# Mutating a minibinder against an Enterococcus hirae LytTR-type protein

The starting design is a 63-residue minibinder with three helices, modelled against an HTH LytTR-type domain-containing protein from Enterococcus hirae.

Target sequence: MTTYTDLVYLTFLYKVEALDYIVKDNMDTFQKRVMECIDVAIERYLNTNLETRPQIWIKNGPIDVKLYVDEIFYFESSPTPHKLIVYLDNRRIEYIGKIKEVESMYEVFCRCHQSYVVNLMNVKEINKKERVITMSNGAKCLVSTRHLKKVVNQFKKLTSC

Starting binder sequence: DFLSFLFSLFKALFGGDDEVSEEDFKTFTSALMKVAKKRGWDKDPNFYYYFYRFKYYYYYYYQ

Modelled complex:
Amino acid sequence: MTTYTDLVYLTFLYKVEALDYIVKDNMDTFQKRVMECIDVAIERYLNTNLETRPQIWIKNGPIDVKLYVDEIFYFESSPTPHKLIVYLDNRRIEYIGKIKEVESMYEVFCRCHQSYVVNLMNVKEINKKERVITMSNGAKCLVSTRHLKKVVNQFKKLTSC
Amino acid sequence: DFLSFLFSLFKALFGGDDEVSEEDFKTFTSALMKVAKKRGWDKDPNFYYYFYRFKYYYYYYYQ
Repeated sequence: MTTYTDLVYLTFLYKVEALDYIVKDNMDTFQKRVMECIDVAIERYLNTNLETRPQIWIKNGPIDVKLYVDEIFYFESSPTPHKLIVYLDNRRIEYIGKIKEVESMYEVFCRCHQSYVVNLMNVKEINKKERVITMSNGAKCLVSTRHLKKVVNQFKKLTSC
Repeated sequence: DFLSFLFSLFKALFGGDDEVSEEDFKTFTSALMKVAKKRGWDKDPNFYYYFYRFKYYYYYYYQ
């Protein structure tokens, strides 16, 4: 399902070759042309494609549970070996999982402590002096000295443009 | 998928005969965010998710 998108892509290739010569001497015009191309290309992509809401699947005993990434606040190692606790806004689910696998599952899942992985999408603030992360629902997670620099850098990348 | 589409678009706009540069990438991502704000896409968590992944994979593969 890409024939129309392929035509748009070829048209952009042609236009970029024609514009490269002039526009690199005029950054305001170049920026505007780039924005116009992005606007058209993405609108056409979205009109021909469905995007799904990012999700994970976990097992809660005999039940498979679907969780949307944006609903997840953080993960914690369970006192029970081989289990994790995933925290949502007002509830939590314990399940079989490994914290190292969770931290690599989505780029927004950031290891901040040997026992914690936070979802950067739902972080409200990071207090570097106190080494505490406050989630948007008010929950607080500790940040280890070892992980502090990475968490702060990744949070900055998410919130800056 | 949308991530692959973003890389294709980036290379289409900047990837002529020369290798793309970090300056080209910053120009593209700045333009992308300006379009997103104009269209209201910046209020969609899915947009931020893909935007962050796009930057992450660029620096992972092109550093």

Binder helices 1 and 2 lie along the target helix that carries V34, I38, I42 and Y45, covering it mostly with hydrophobic side chains, while binder R39 forms salt bridges with target D39 and E43. The tyrosine-rich helix 3 reaches another patch, around target P54, E107, V108 and L158.

Every structure and effect described here comes from computation, with no experiment behind it. Each candidate is made from, and compared with, the best design so far, called the parent.

## F5L/L6R

With F5L/L6R, predicted affinity falls sharply. In the parent, helix 1 residue F5 rests on target A41, I42 and Y45, and L6 only grazes I42. The candidate has no reliable pose. A smaller side chain at 5 or a charge beside the hydrophobic surface could be responsible, and this pair cannot separate them.

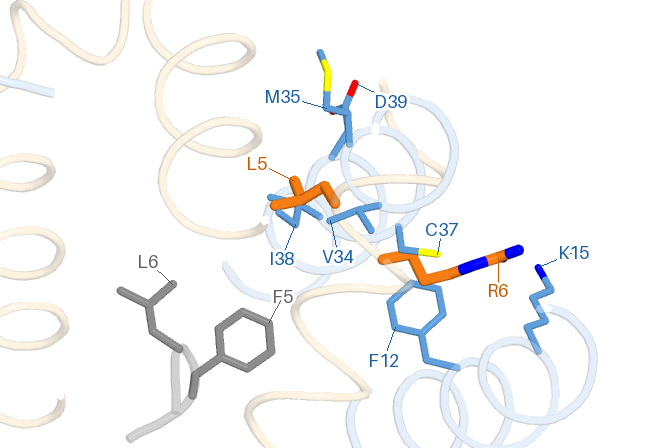
F5L/L6R overlaid on the parent's pose near target V34, C37 and I38, with old side chains gray, new ones orange and target residues blue. The close-ups each come from a single predicted structure, whose polar contacts are dashed; the text counts only contacts that most of the models share.

## L13F

Predicted affinity falls with L13F. The leucine, in helix 1, sits against target C37, and with phenylalanine the binder can no longer be placed with confidence. Both are hydrophobic, so the likely problem is shape: a broad, rigid ring may not fit where leucine does.

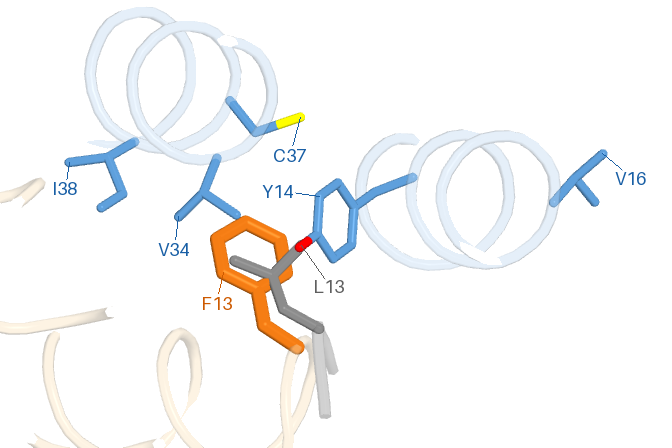
L13F with target Y14, V16, V34, C37 and I38.

## S8Q/F28I

The S8Q/F28I candidate shows a large fall in predicted affinity. S8 in helix 1 has no consistent contact with the target, whereas F28 in helix 2 lies on target I38. No trustworthy pose remains. Losing the ring is the more obvious suspect, though the glutamine may contribute.

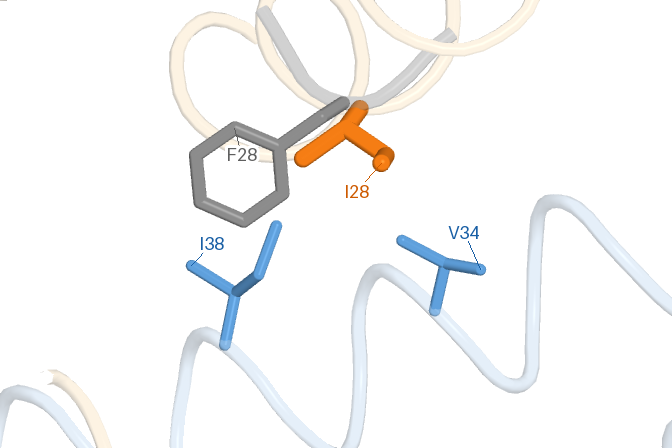
F28I overlaid on the parent's pose, with target V34 and I38.

## L32H

L32H leaves predicted affinity about the same. The helix 2 leucine contacts target I38, and histidine keeps that contact while reaching I42. Elsewhere, binder A12 and Y48 gain contacts while W41 and Y57 lose some. The position seems to tolerate a more polar ring, but without a gain the parent stays.

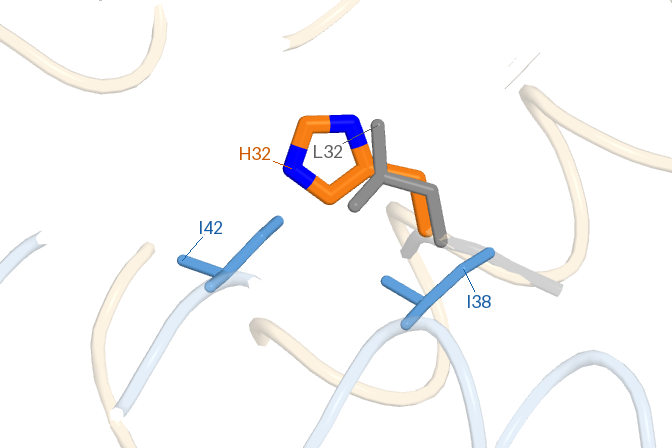
L32H with target I38 and I42.

## L6I/Y52T

Predicted affinity drops steeply for L6I/Y52T, and the pose becomes uncertain. Binder L6 is only at the margin of target I42, but Y52 in helix 3 spans target E107, V108, K157 and L158. Threonine is probably too short to cover that patch, although the effect of isoleucine at 6 is not separated out.

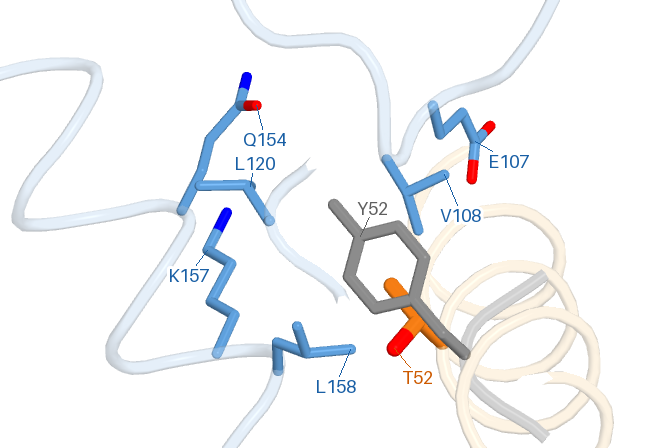
Y52T with target E107, V108, L120, Q154, K157 and L158.

## Y56P

Y56P brings a large fall in predicted affinity. The tyrosine leans on target E107, and the proline candidate has no dependable placement. Proline lacks the amide hydrogen that a helical hydrogen bond needs, so it may distort helix 3 as well as remove the ring.

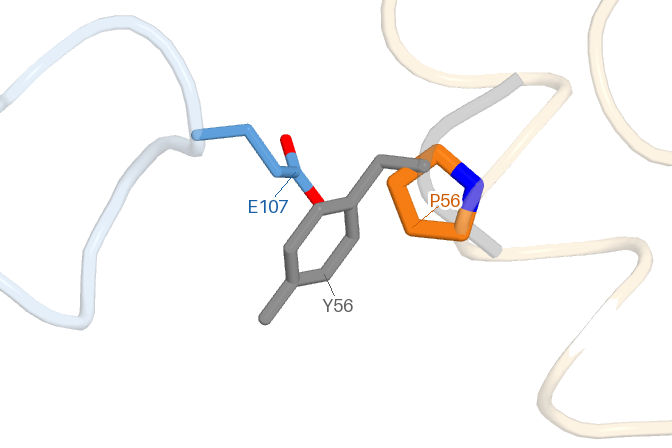
Y56P overlaid on the parent's pose, with target E107.

## R53S

With R53S, predicted affinity rises. The helix 3 arginine lies against target E107 and forms a salt bridge with it. Serine makes a hydrogen bond to the same glutamate, and binder Y49 gains one too. An exposed salt bridge is often worth little, and a short hydroxyl side chain may let helix 3 settle more comfortably around E107. This candidate becomes the parent.

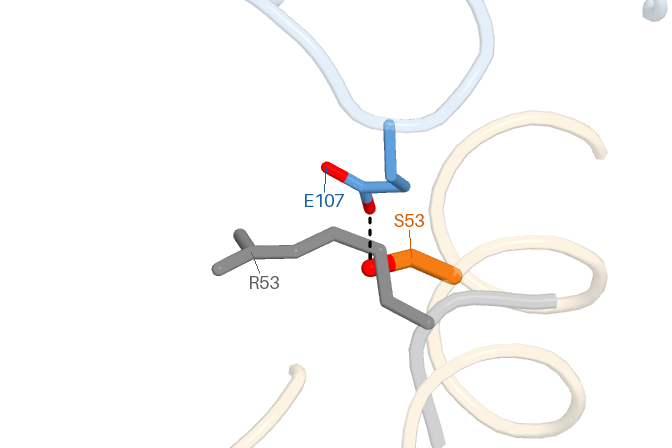
R53S with target E107.

## F28T

Predicted affinity falls a long way with F28T. The phenylalanine's contact with target I38 gives way to a complex that cannot be modelled confidently. Here position 28 changes alone, and the result matches the earlier candidate containing F28I. Short, beta-branched residues apparently cannot replace the ring, whether in covering I38 or in supporting the binder's fold.

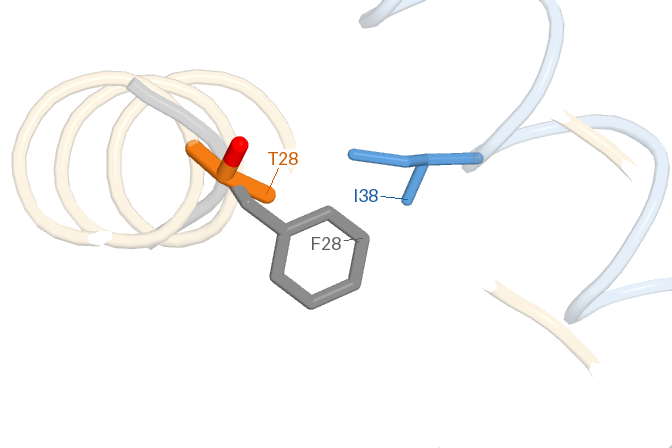
F28T overlaid on the parent's pose, with target I38.

## A31L/Y52F

For A31L/Y52F, predicted affinity rises. In this parent, A31 in helix 2 only skims the target, and leucine extends to sit on target Q31, V34 and M35. Binder Y52 contacts just L158, whereas phenylalanine reaches target V108, M121, L158 and T159. Binder Y59 also picks up target K157.

Leucine plausibly fills spare room, and a ring without a hydroxyl suits a largely nonpolar patch. Neither mutation can be credited alone, and both are carried forward.

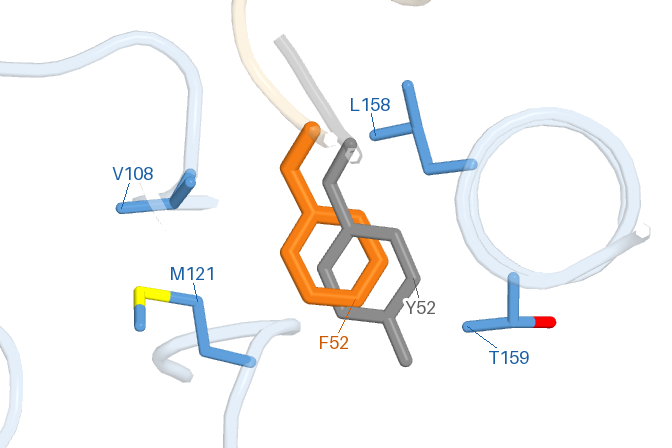
Y52F with target V108, M121, L158 and T159.

## N46E

N46E lowers predicted affinity. The helix 3 asparagine lightly brushes the target loop from E51 to P54. Glutamate rests against target R53 but makes no salt bridge with it. An unpaired negative charge near target E51 may cost more than the new contact returns.

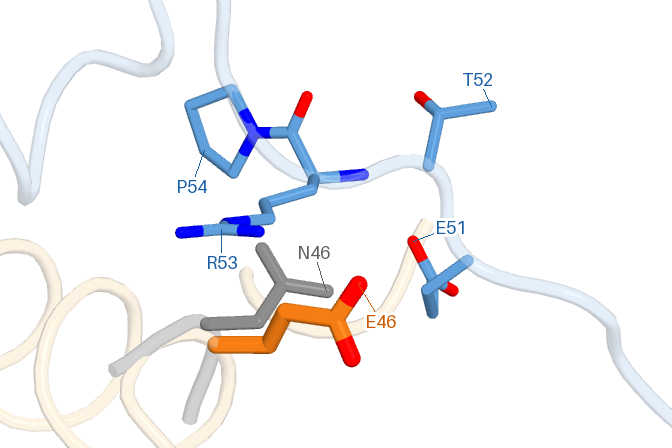
N46E with target E51, T52, R53 and P54.

## Y59N

Predicted affinity holds steady with Y59N. Tyrosine and asparagine both lie against target K157, which suggests that this site late in helix 3 does not need a ring. The parent keeps its tyrosine.

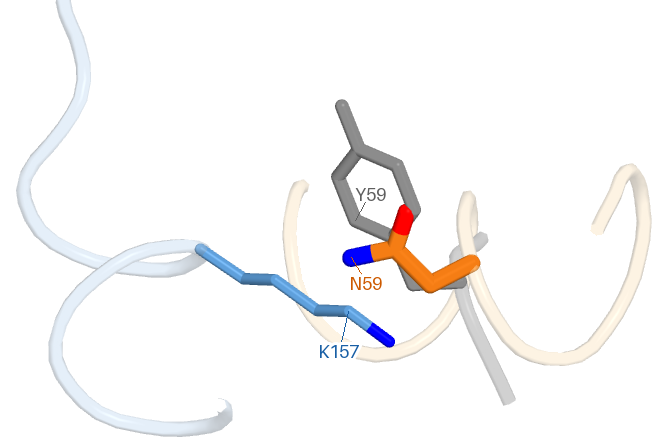
Y59N with target K157.

## L9V

With L9V, predicted affinity falls. Leucine in helix 1 sits on target I38 and A41, while the shorter valine loses I38 and hardly reaches A41. Binder L6 gains contact with target I42, but F2 loses a backbone hydrogen bond to target E51. Being hydrophobic is apparently not enough here without leucine's reach.

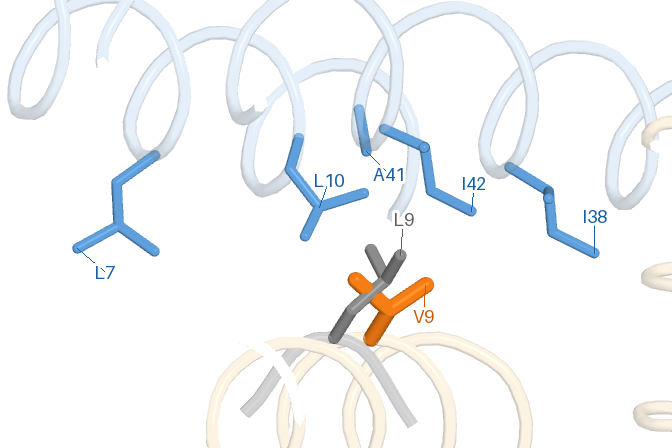
L9V with target L7, L10, I38, A41 and I42.

## S8H/N46D

S8H/N46D produces a steep fall in predicted affinity. Binder position 8 goes from grazing target L7 to lying on Y9. Aspartate at 46, where asparagine only brushed the loop, contacts target R53 and P54 and hydrogen-bonds to the R53 backbone.

These added contacts do not explain the loss. An acid at 46 may be unwelcome, as N46E suggests, but the histidine could share the blame.

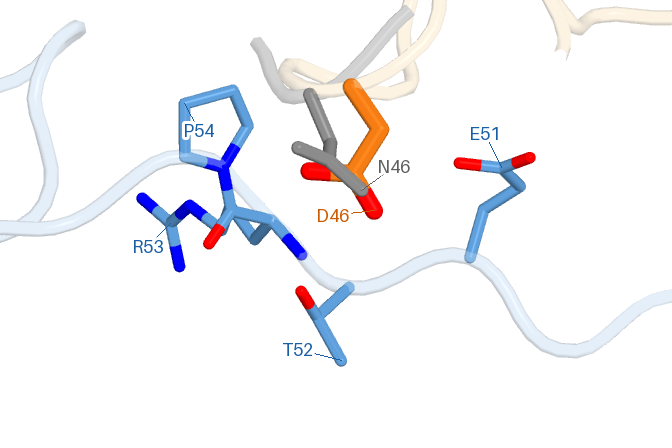
N46D with target E51, T52, R53 and P54.

## F2M

F2M makes little difference to predicted affinity. The phenylalanine at the start of helix 1 touches target I42, Y45 and E51, with backbone hydrogen bonds to Y45 and E51. Methionine keeps only the packing and hydrogen bond with Y45, so the other contacts seem dispensable. The mutation is not kept.

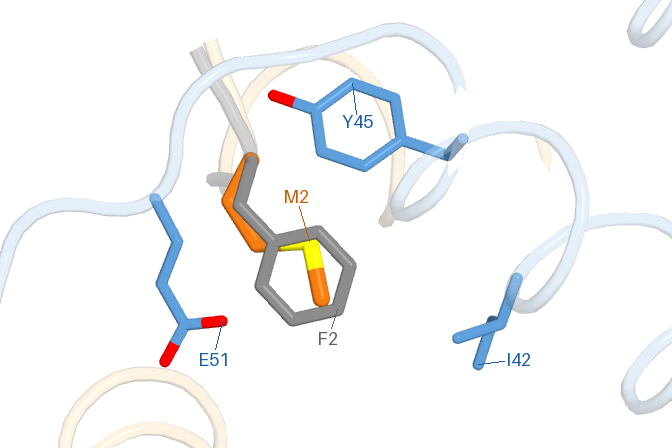
F2M with target I42, Y45 and E51.

## Y48R

Predicted affinity rises sharply with Y48R. The helix 3 tyrosine rests on target M121. Arginine preserves that packing and adds a hydrogen bond to the M121 backbone. Its long aliphatic stem can lie against methionine while its guanidinium group donates to a carbonyl, a likely source of the gain.

Binder Y57 also regains contact with target E107, but it does so in several unimproved candidates too. This candidate becomes the parent.

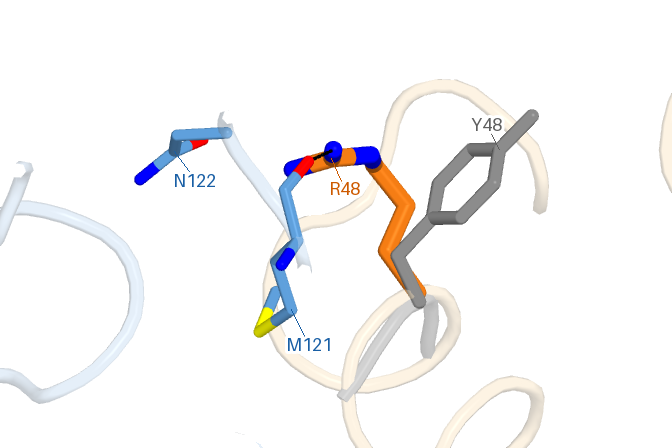
Y48R with target M121 and N122.

## W41Y

With W41Y, predicted affinity is essentially unchanged. The tryptophan, in the loop between helices 2 and 3, covers target I42, E43 and L46. Tyrosine retains the hydrophobic partners but loses E43, as does the salt bridge from binder R39. A smaller ring appears sufficient, though the parent stays as it is.

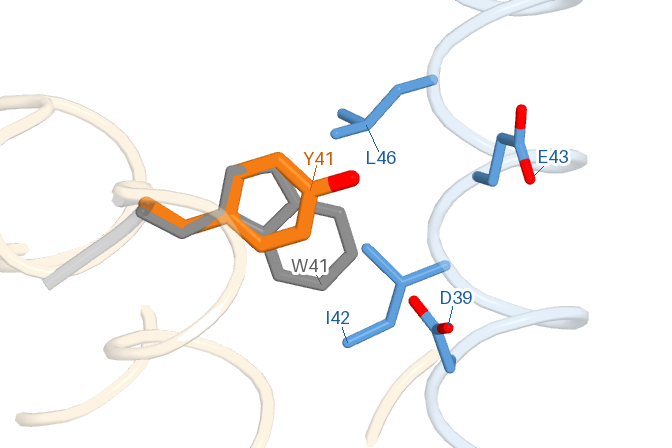
W41Y with target D39, I42, E43 and L46.

## F2M on the Y48R parent

Predicted affinity again stays level with F2M. This time methionine keeps the packing and backbone hydrogen bonds with both target Y45 and E51, giving up only I42. Backbone bonds need no particular side chain, which may help explain the tolerance. F2 is retained.

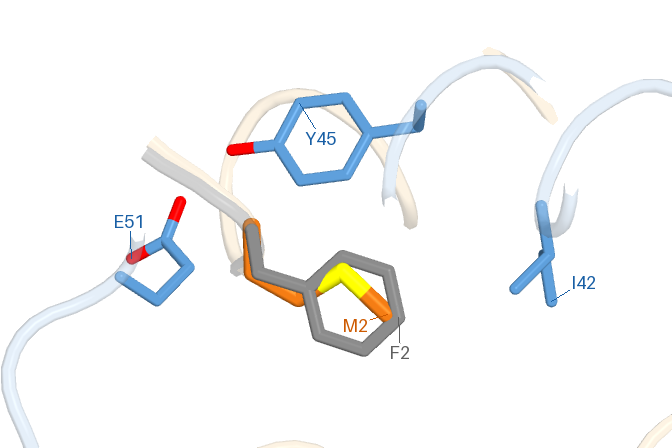
F2M with target I42, Y45 and E51.

## F5L

On its own, F5L has no clear effect on predicted affinity and is not adopted. Leucine stays on target I42 and Y45 but loses A41, and binder D1 and K55 each give up a hydrogen bond. This points toward L6R as the problem in F5L/L6R, although the parent has changed since then.

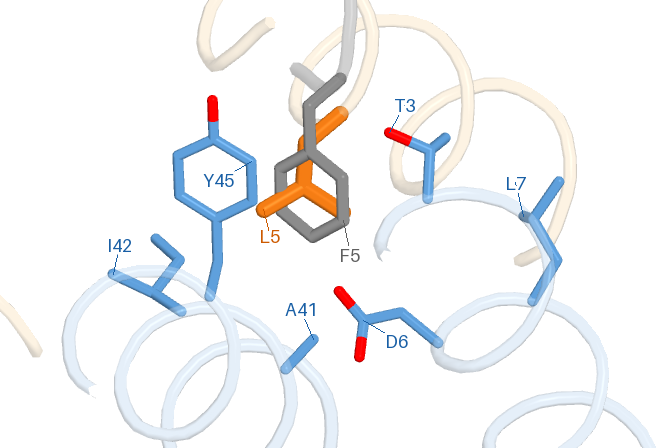
F5L with target T3, D6, L7, A41, I42 and Y45.

## Y49F

Predicted affinity barely moves with Y49F. The helix 3 tyrosine contacts target P54, Y106, E107, V108 and M121 and hydrogen-bonds to E107. Phenylalanine loses E107, keeps the others and adds V69. The ring's packing therefore seems to matter more than the hydroxyl, at least in this parent, which keeps Y49.

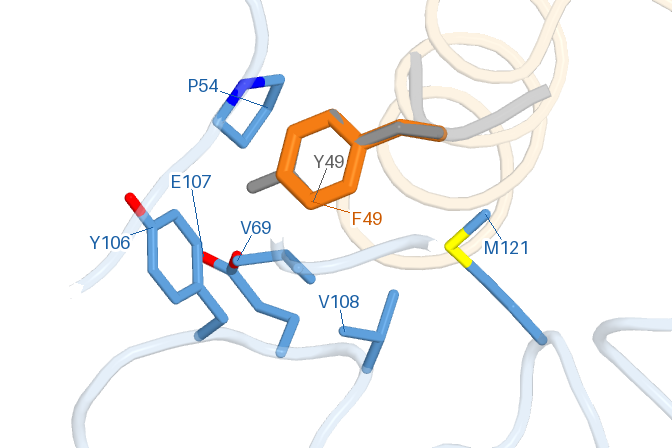
Y49F with target P54, V69, Y106, E107, V108 and M121.

## The final design

The best design overall carries A31L/Y48R/Y52F/R53S. Its predicted affinity is far above that of the starting design, and its interface is modelled with confidence.

Final binder sequence: DFLSFLFSLFKALFGGDDEVSEEDFKTFTSLLMKVAKKRGWDKDPNFRYYFFSFKYYYYYYYQ

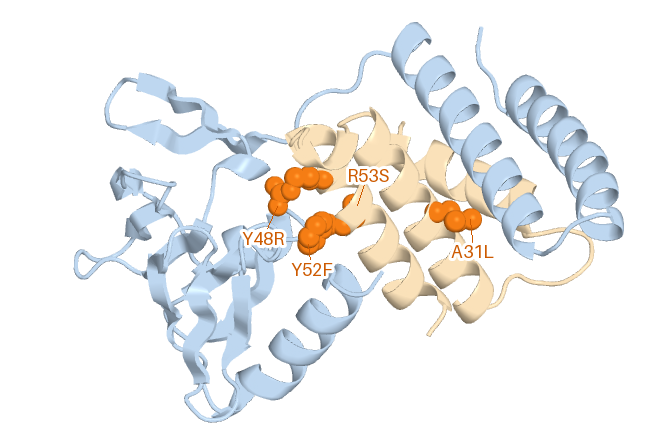
The final complex, with the target pale blue, the binder pale orange and the side chains that differ from the start as orange spheres.

## What this target wants from a binder

Along the target helix from V34 to Y45, the predictions favor hydrophobic side chains of well-matched size. These are leucine at binder position 9 against I38 and A41, leucine at 13 against C37, and phenylalanine at 28 against I38. Valine at 9, phenylalanine at 13 and threonine at 28 all lower predicted affinity.

On helix 3, they favor arginine at 48 to pack on target M121 and bond to its backbone, and serine over arginine at 53 beside target E107. Either tyrosine or phenylalanine serves at 49. Phenylalanine at 52, near target M121 and L158, is favored together with leucine at 31, on target V34 and M35.

Binder positions 2, 5, 32, 41 and 59 each accept the alternative tried. The predictions argue against proline at 56 and an acid at 46. They also suggest caution with arginine at 6, threonine at 52 and larger residues at 8, each tested only alongside another mutation.